# Recognition of a GatB/YqeY Domain by a Nanobody

The surface covered by this nanobody belonged to a bacterial GatB/YqeY domain-containing protein. It comprised several helical segments and neighbouring loops, in which charged side chains were interspersed with hydrophobic ones.

Target sequence: MSLQSKISEDVKNALRNQEKLKLSVLRMLLASIKNRIIELKNKELPDEQIVAVIGSEIKKRRDAVYEFEKVGRQDAADAEKDEISILMDYMPAQLTEDQIISLIDNTISELSIESIKDLGKLMKSLMPKTRGKADGALVSKLVRKKLDNL

Starting nanobody: QVQLQESGGGLVQPGGSLRLSCAASGLTSSRHLIGWFRQAPGKEREFVAMIGWSGVNTDYADSVKGRFTISRDNGKNTVYLQMDSLKPEDTAVYYCAAPRDIYTFTPAEENFKSWGQGTQVTVSS

Here is the predicted structure of the unmutated complex.
């Protein structure tokens, strides 16, 4: 079952079970997903792009938490945290740095990567394996570090 | 601060089952993911399983996948680890843990700040 289908099913369940906050958050998330589909002129998004949308929505709320706590608005900060907790239910487990390094090493071996000139080839193979599970900037940094030491 | 209390450990024969419980309490308790870790004698503590707030998002270590099931009852603020088909290699102290914050779903031990005291599971050979 795709992540989009899971979210859509959970909207129906939240409505049936009268879970107001979950319903509100998931409807907002579906709207953001649909806007992204329209931008790309697709029928649906791959799961890794849906995870990127979820990550963006979490970041907005994390920033709001910081601002509300800074000015002593703890009730507002807690409301944002409740929304984050709902969104986090749809995020896959994130890769550790060691796991990212292992993926890089395995992919270098699979593709017989020998130098920095193969950076694009390596990143293209890694992207599907790391999108949604790792920070792209961290992956790029670790790849460059690894290739510089070949 | 989240307070965590494990229970349900004990001695069991290979192939047997146990259910561990992790009761959570505290001011920020009910919206955090909960993880289970274990530490065998002379080894580093390792990830076992974790579960998000609603019970939808779960992750398992490869060594326990298909044998262990994590679940939660938010009405009781309790997370359960059902352990089936137990092996001598599963012998360890089992800890439940809660992360420092709610922003990351990761099996990384360093993300977990609040820990229970542990419960011993022994699978006799």
């Amino acid at each position: 079952m795709s992540l989009q289908s899971k979210i859509s099913e959970d909207v129906k369940n939240a409505l049936r079970n009268q879970e107001k906050l979950k319903l509100s958050v998931l409807r907002m998330l579906l709207a953001s997903i649909k806007n992204r589909i329209i931008e790309l002129k697709n029928k649906e998004l791959p799961d890794e792009q849906i995870v990127a949308v979820i990550g963006s929505e979490i970041k907005k709320r994390r920033d709001a938490v910081y601002e509300f706590e800074k000015v002593g608005r703890q009730d507002a900060a807690d409301a944002e945290k409740d929304e984050i907790s709902i969104l986090m239910d749809y995020m896959p487990a994130q890769l550790t740095e060691d796991q990212i390094i292992s993926l890089i090493d395995n992919t270098i071996s699979e593709l017989s990567i020998e130098s920095i000139k193969d950076l694009g080839k390596l990143m293209k193979s890694l992207m599907p394996k790391t999108r949604g599970k790792a920070d792209g900037a961290l992956v790029s940094k670790l790849v460059r570090k690894k290739l510089d030491n070949l | 601060q989240v307070q965590l209390q494990e229970s349900g450990g004990g001695l069991v024969q290979p192939g047997g089952s146990l259910r561990l419980s992790c009761a959570a309490s505290g001011l920020t308790s009910s919206r955090h993911l909960i993880g289970w870790f274990r530490q065998a004698p002379g080894k580093e503590r390792e990830f076992v399983a974790m579960i998000g707030w609603s019970g939808v998002n779960t992750d398992y270590a490869d060594s326990v996948k298909g044998r262990f099931t994590i679940s939660r009852d938010n009405g009781k603020n309790t997370v359960y680890l059902q352990m089936d088909s137990l092996k001598p290699e599963d012998t360890a102290v089992y800890y439940c843990a809660a992360p420092r914050d709610i922003y990351t779903f990761t099996p990384a031990e360093e993300n977990f700040k609040s820990w229970g005291q542990g419960t011993q599971v022994t699978v006799s050979s």

All structures and binding effects described here, however plausible, were computed rather than measured. Residues are numbered sequentially along each chain, not by an antibody scheme, and belong to the binder unless assigned to the target. Each variant was built from and compared with the best design so far, called the reference. The first reference, the starting nanobody, could not be placed reliably on the target.

## 1. N57->S

The predicted affinity of the N57->S variant was lower than that of the reference. The mutation shortened a polar CDR2 side chain, but neither model was certain enough to show why this mattered.

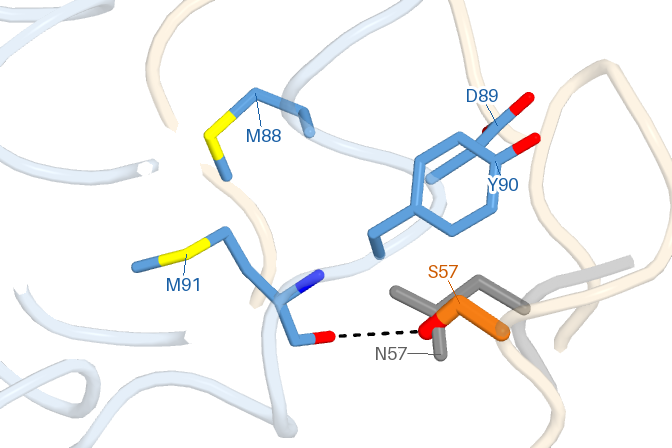
N57->S near target M88, D89 and M91, with the old side chain gray, the new one orange and target residues blue. These views use one predicted model apiece and draw its polar contacts as dashes; the description keeps to bonds found in a majority of the models.

## 2. I102->V

On computed evidence, I102->V seemed to hurt binding. Valine kept the branched shape of this CDR3 residue with one carbon fewer. With the pose unresolved, no particular contact could be blamed.

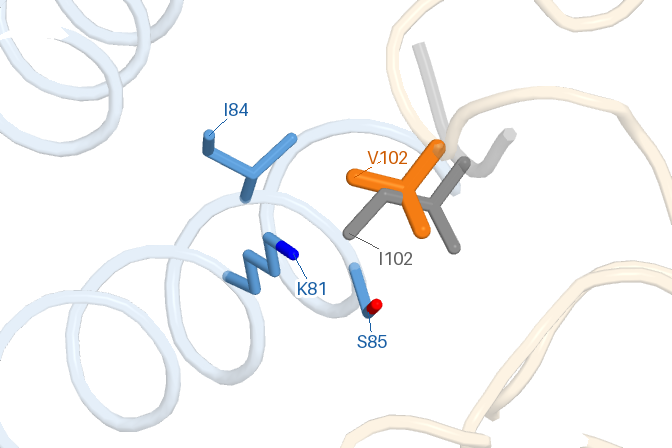
I102->V beside target K81, I84 and S85.

## 3. H32->Y/W53->R/F105->L

When H32->Y/W53->R/F105->L was introduced, predicted binding declined. CDR1 gained a phenol, CDR2 exchanged an indole for a positive charge, and CDR3 lost an aromatic ring. No dependable complex emerged to explain the result.

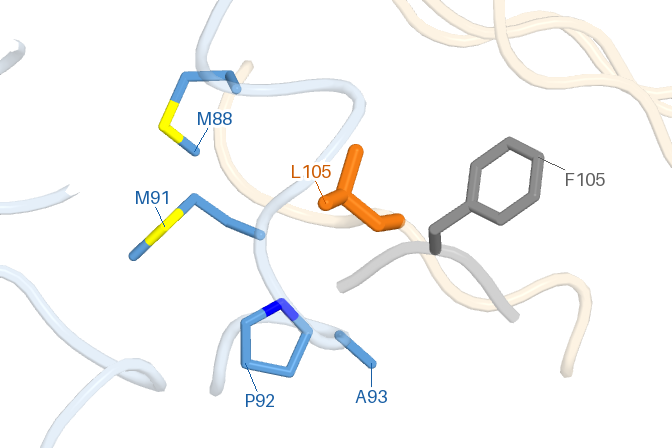
F105->L near target M88, M91 and A93, with the earlier binder superposed on the new pose.

## 4. W53->S/S54->R/V56->I

With W53->S/S54->R/V56->I, binding was expected to decrease relative to the reference. These mutations redistributed bulk along CDR2 and added a positive charge, but the binder's placement stayed uncertain.

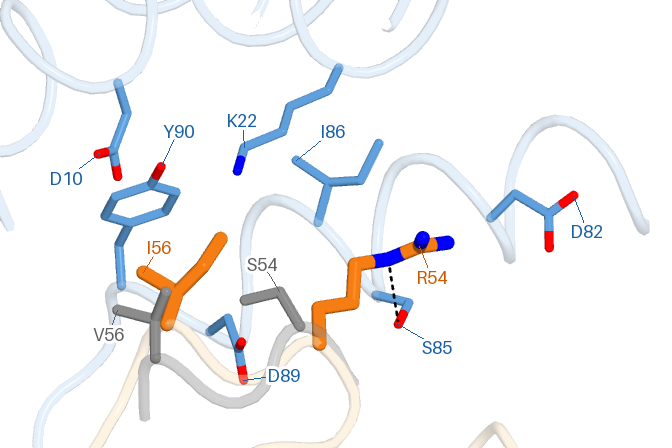
S54->R/V56->I near target K22, S85, I86 and D89.

## 5. W53->K/S54->K

The modelled affinity of W53->K/S54->K was below that of the reference. Adjacent lysines in CDR2 produced no settled pose, suggesting that positive charge alone was insufficient to anchor this loop.

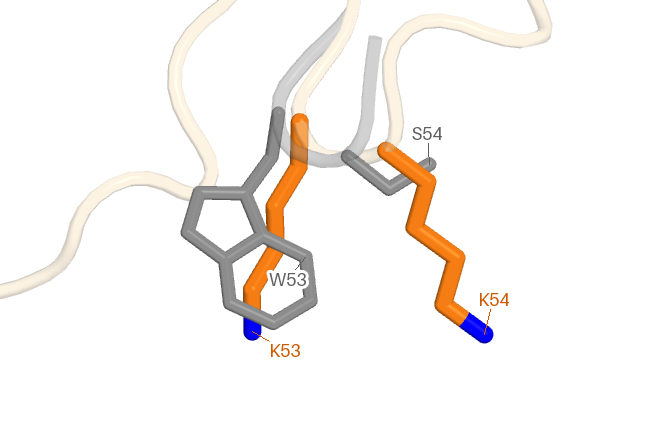
W53->K/S54->K, with the earlier binder superposed on the new pose and no target residue near enough to draw.

## 6. D59->S/Y103->N/F105->L

In the prediction, D59->S/Y103->N/F105->L appeared to weaken binding. It removed an acid from CDR2 and aromatic rings from CDR3 without yielding an interpretable interface. The starting nanobody remained the reference.

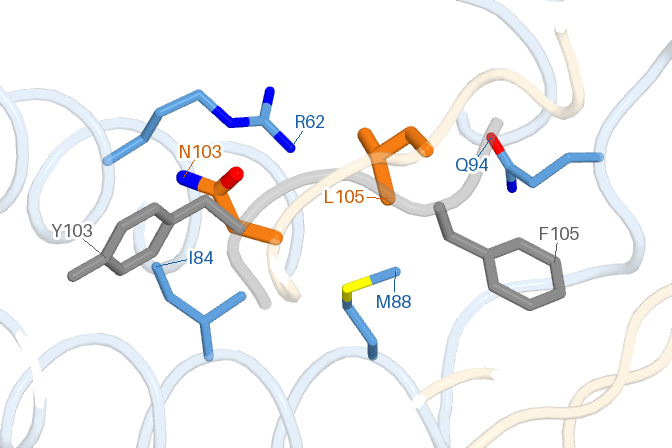
Y103->N/F105->L near target R62, I84, M88 and Q94, with the earlier binder overlaid on the new pose.

## 7. S54->T

When S54->T was introduced, predicted binding improved, and a well-defined pose appeared. T54 in CDR2 rested against target K22 and D89, hydrogen-bonding to the latter through both backbone and side chain. Threonine retains serine's hydroxyl, so its extra methyl may have added packing or helped orient that group. This variant became the reference.

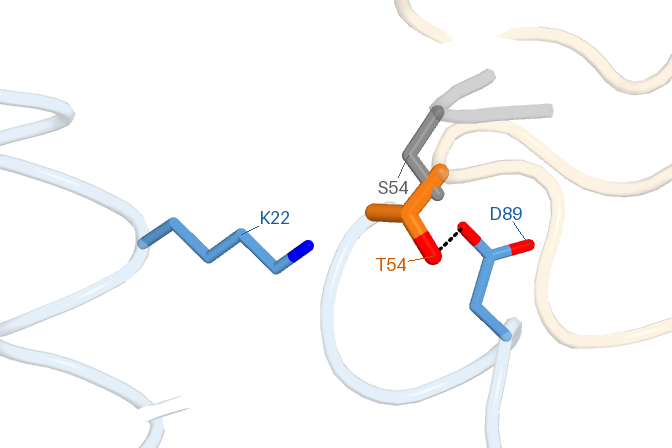
S54->T beside target K22 and D89.

## 8. N57->H/I102->Y

With N57->H/I102->Y, binding was expected to fall sharply. N57 had hydrogen-bonded to the backbone of target M88, D89 and M91, where a helix gives way to a loop, while I102 lay against target K81 and I84. The variant had no reliable pose. Rings may have fitted these sites poorly, although either mutation could have been responsible.

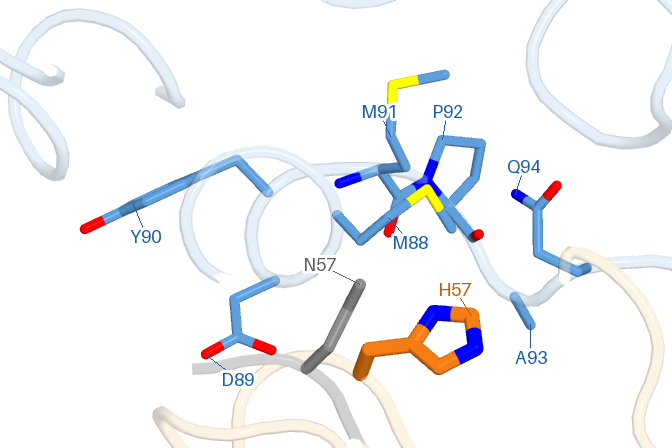
N57->H beside the target segment from M88 to Q94.

## 9. T54->V/D59->V/Y103->K

The predicted affinity of T54->V/D59->V/Y103->K was far lower than that of the reference, and its placement became uncertain. Valine lacked the hydroxyl that T54 had offered target D89. In addition, D59 had contacted target A93, and Y103 had lain against target I84 and R62, whose charge might repel a lysine. These effects could not be separated.

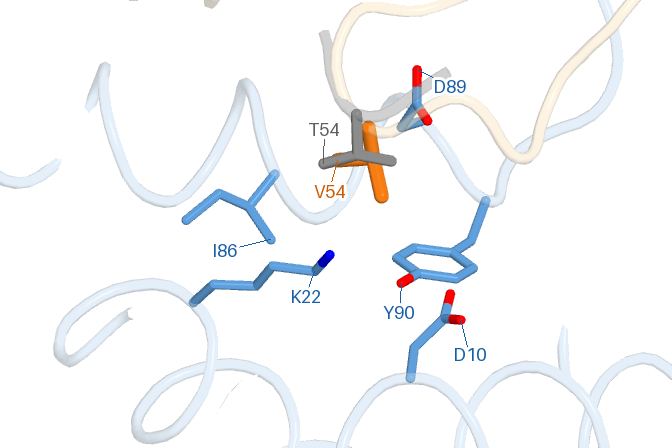
T54->V near target K22, I86 and D89.

## 10. D59->T/F105->I

On computed evidence, D59->T/F105->I seemed to help binding. Both original residues had contacted target A93, and F105 had shared a backbone hydrogen bond with target Q94. Now T59 only grazed that loop, while I105 nestled against target M88 and Q94.

The framework also engaged: F47 met target T96, and binder D62 hydrogen-bonded to target Q99. T54 reached target I86, although N57 lost its bond to target M88. The broader footprint may explain the gain, and both mutations were carried forward.

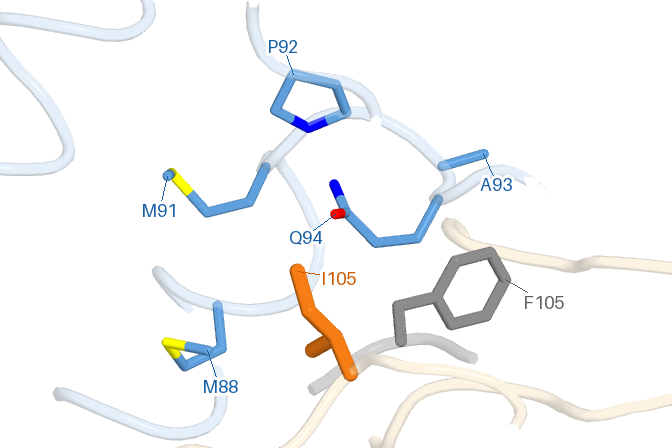
F105->I near target M88, A93 and Q94.

## 11. W53->R/T54->S/T106->N

When W53->R/T54->S/T106->N was introduced, predicted binding declined steeply and no trustworthy pose remained. W53 had covered target S85 and I86 and, like T54, had bonded through its backbone to target D89. T106 had merely brushed target Q94. Undoing the favorable threonine at position 54 plausibly contributed, but was not isolated here.

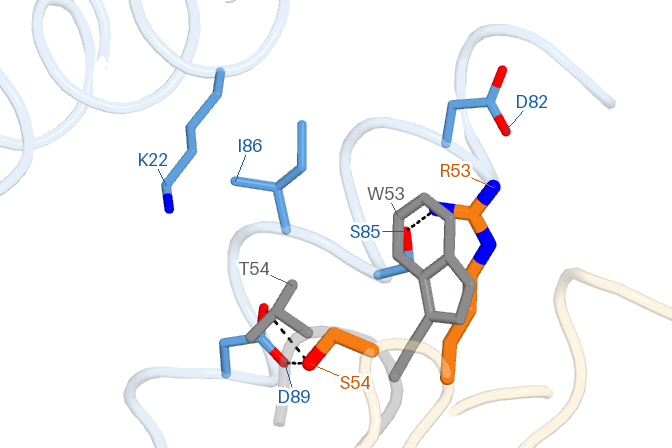
W53->R/T54->S near target K22, S85, I86 and D89.

## 12. G52->T/T54->R/I105->F

With G52->T/T54->R/I105->F, binding was expected to increase. R54 replaced threonine's hydrogen bonds to target D89 with a salt bridge and extended along target S85 and I86, despite the nearby positive charge of target K22. The restored F105 added target M91 to the contacts made by isoleucine, in keeping with the tendency of aromatic rings to pair with methionine.

G52 had skimmed target D89, whereas T52 had no persistent partner. Elsewhere, R31 reached target D78, M50 met target Q94, and N57 regained its bond to target M88, while W53 and N57 gave up contacts with target D89. The whole combination became the reference.

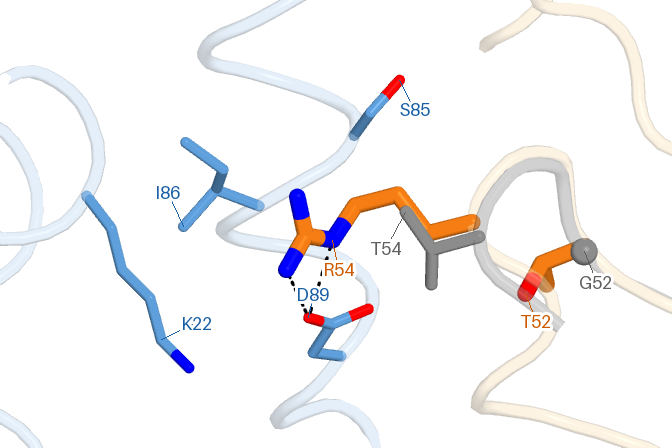
G52->T/T54->R near target K22, S85, I86 and D89, with the earlier binder superposed on the new pose.

## 13. T106->S

The modelled affinity of T106->S was about the same as that of the reference. Without the methyl group, this CDR3 residue no longer touched target D135, and R31 also released target D78. Those contacts apparently contributed little at this stage. The reference kept T106.

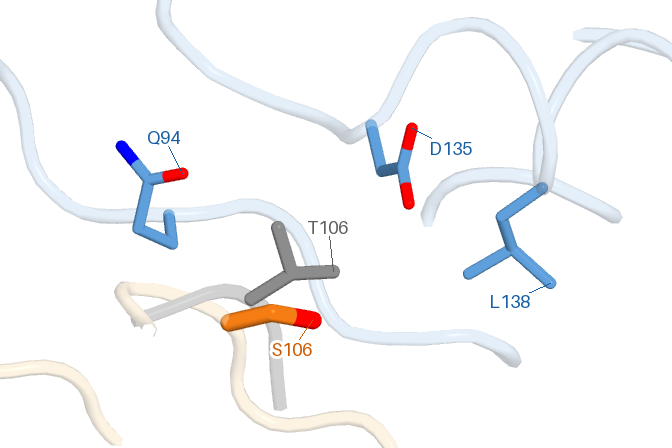
T106->S near target Q94, D135 and L138.

## 14. W53->S/T106->S

In the prediction, W53->S/T106->S appeared to hurt binding severely. The binder shifted, and S53 hydrogen-bonded to target S85 and D89, where W53 had only grazed the former. T52 and R54 also gained hydrogen bonds, and residue 106 moved from target D135 to Q94. However, F47 and M50 lost their hold on target T96 and Q94.

Because T106->S alone had been neutral, the loss implicated W53->S in this background, or the pairing. The new hydrogen bonds apparently failed to compensate for the altered pose.

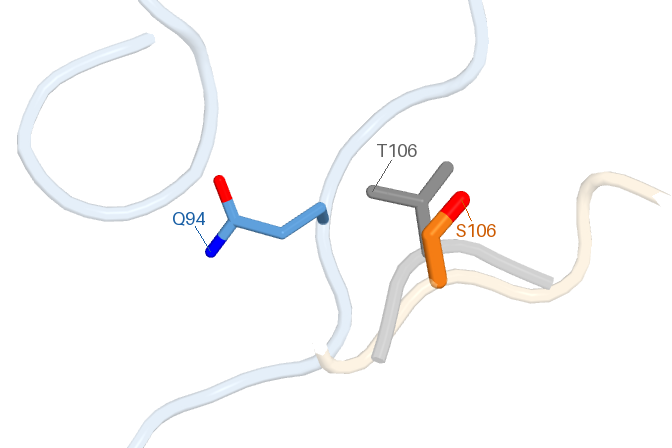
T106->S beside target Q94, with the earlier binder overlaid on the new pose.

## 15. R31->E/T59->S/I102->Q

When R31->E/T59->S/I102->Q was introduced, predicted binding dropped greatly and the pose became indeterminate. R31 in CDR1 had formed a salt bridge with target D82 and contacted target D78 and K81, so glutamate may have been repelled by the acids. Glutamine also put a polar group where I102 had met target K81 and I84. T59 had made only glancing contact with target Q94 and T96.

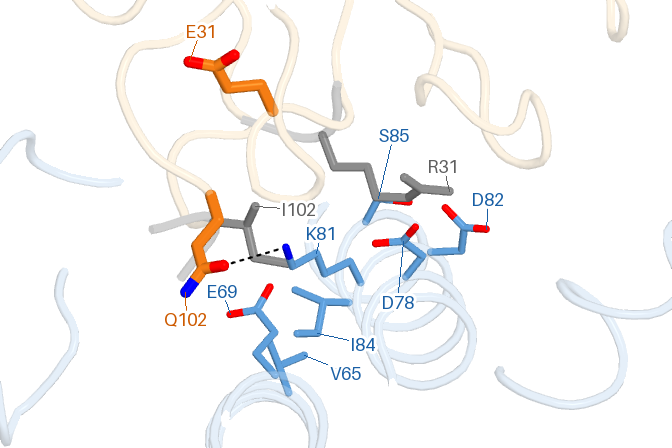
R31->E/I102->Q near target D78, K81, D82 and I84.

## 16. R31->H/L33->F/W53->S

With R31->H/L33->F/W53->S, binding was expected to rise far above that of the reference. Yet H31 surrendered arginine's salt bridge and had no lasting target contact, nor did residue 33 before or after. S53, like W53, only brushed target S85, and I102 and Y103 withdrew from target I84.

Instead, S29 settled against target D78 and K81 and hydrogen-bonded to target D82. The mutated residues' own contacts did not explain the gain, which may have come from reshaped loops. All three mutations entered the reference, including W53->S, which had featured in unfavorable combinations earlier.

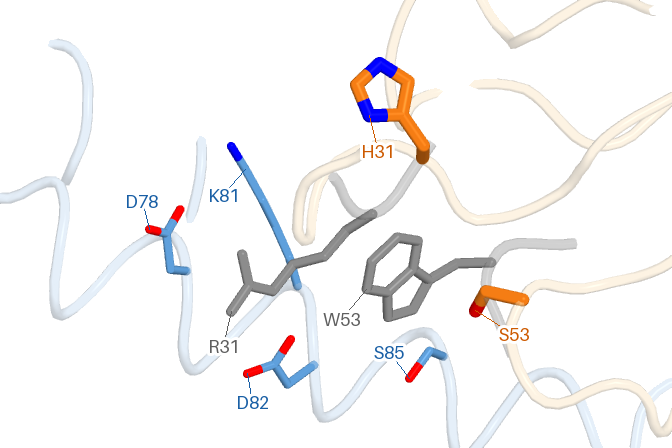
R31->H/W53->S near target D78, K81, D82 and S85.

## 17. S30->I

The predicted affinity of S30->I was much lower than that of the reference. Isoleucine still touched target K81 but lost serine's hydrogen bond to it, and neighbouring S29 lost its contacts with target D78 and D82. A small hydroxyl-bearing residue probably helped seat CDR1 against this charged helix.

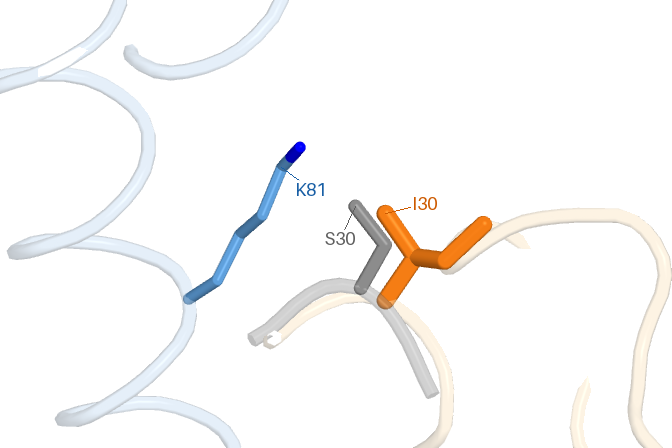
S30->I beside target K81.

## 18. S29->G/R54->Y

On computed evidence, S29->G/R54->Y seemed to damage binding heavily. G29 made a backbone hydrogen bond to target S85 in place of serine's contacts with target D78, K81 and D82. Y54 preserved arginine's packing and bonded to target D89 through its backbone, but could not form the salt bridge.

H32 released target K81, N57 lost its bond to target M88, and E110 approached the like-charged target E97. New contacts from T52 to target D89 and from P107 to target T96 apparently did not offset these changes. Neither mutation was kept.

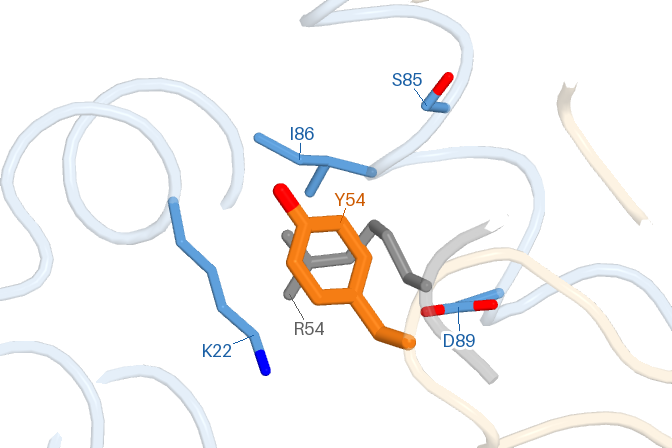
R54->Y near target K22, S85, I86 and D89.

## What the target asked of a binder

The best design was variant 16, predicted to bind far better than the starting nanobody through a confidently modelled interface. It carried R31->H/L33->F/G52->T/W53->S/S54->R/D59->T.

Final sequence: QVQLQESGGGLVQPGGSLRLSCAASGLTSSHHFIGWFRQAPGKEREFVAMITSRGVNTTYADSVKGRFTISRDNGKNTVYLQMDSLKPEDTAVYYCAAPRDIYTFTPAEENFKSWGQGTQVTVSS

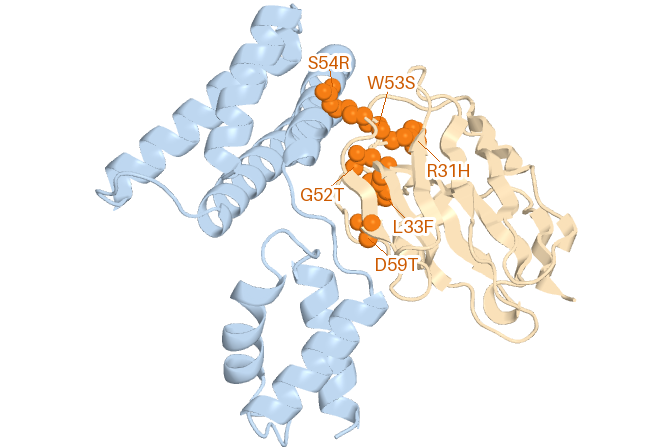
The final complex, with the target pale blue, the binder pale orange and side chains that differ from the start as orange spheres.

In CDR1, the predictions favored small hydrogen-bonding residues against the charged helix, with S29 facing target D82 and S30 facing target K81. H32 lay along the same helix from target K81 to M88. In CDR2, they favored a side chain at position 54 able to bond to target D89: threonine or, in a suitable background, arginine. The compact amide of N57 engaged the backbone of target M88, M91 and P92, while M50 and T59 met target Q94.

The favored CDR3 combined hydrophobic and polar contacts. I102 and Y103 lay against target R62, F105 against target M88 and Q94, and T104 and T106 against target D135, with T106 supplying hydrogen bonds. E110 formed a salt bridge with target K141, and framework F47 and D62 extended the interface to target T96 and Q99. Several of these positions were never varied.

Single mutations argued against isoleucine at position 30 and, in the starting background, against shortening N57 or I102. Combined mutations cautioned, less specifically, against an acid at 31, a basic residue at 53, valine or tyrosine at 54, and rings at 57 or 102. The predictions also favored H31, F33 and S53 as a set despite their scant contact with the target, so such residues were best judged together with their neighbours.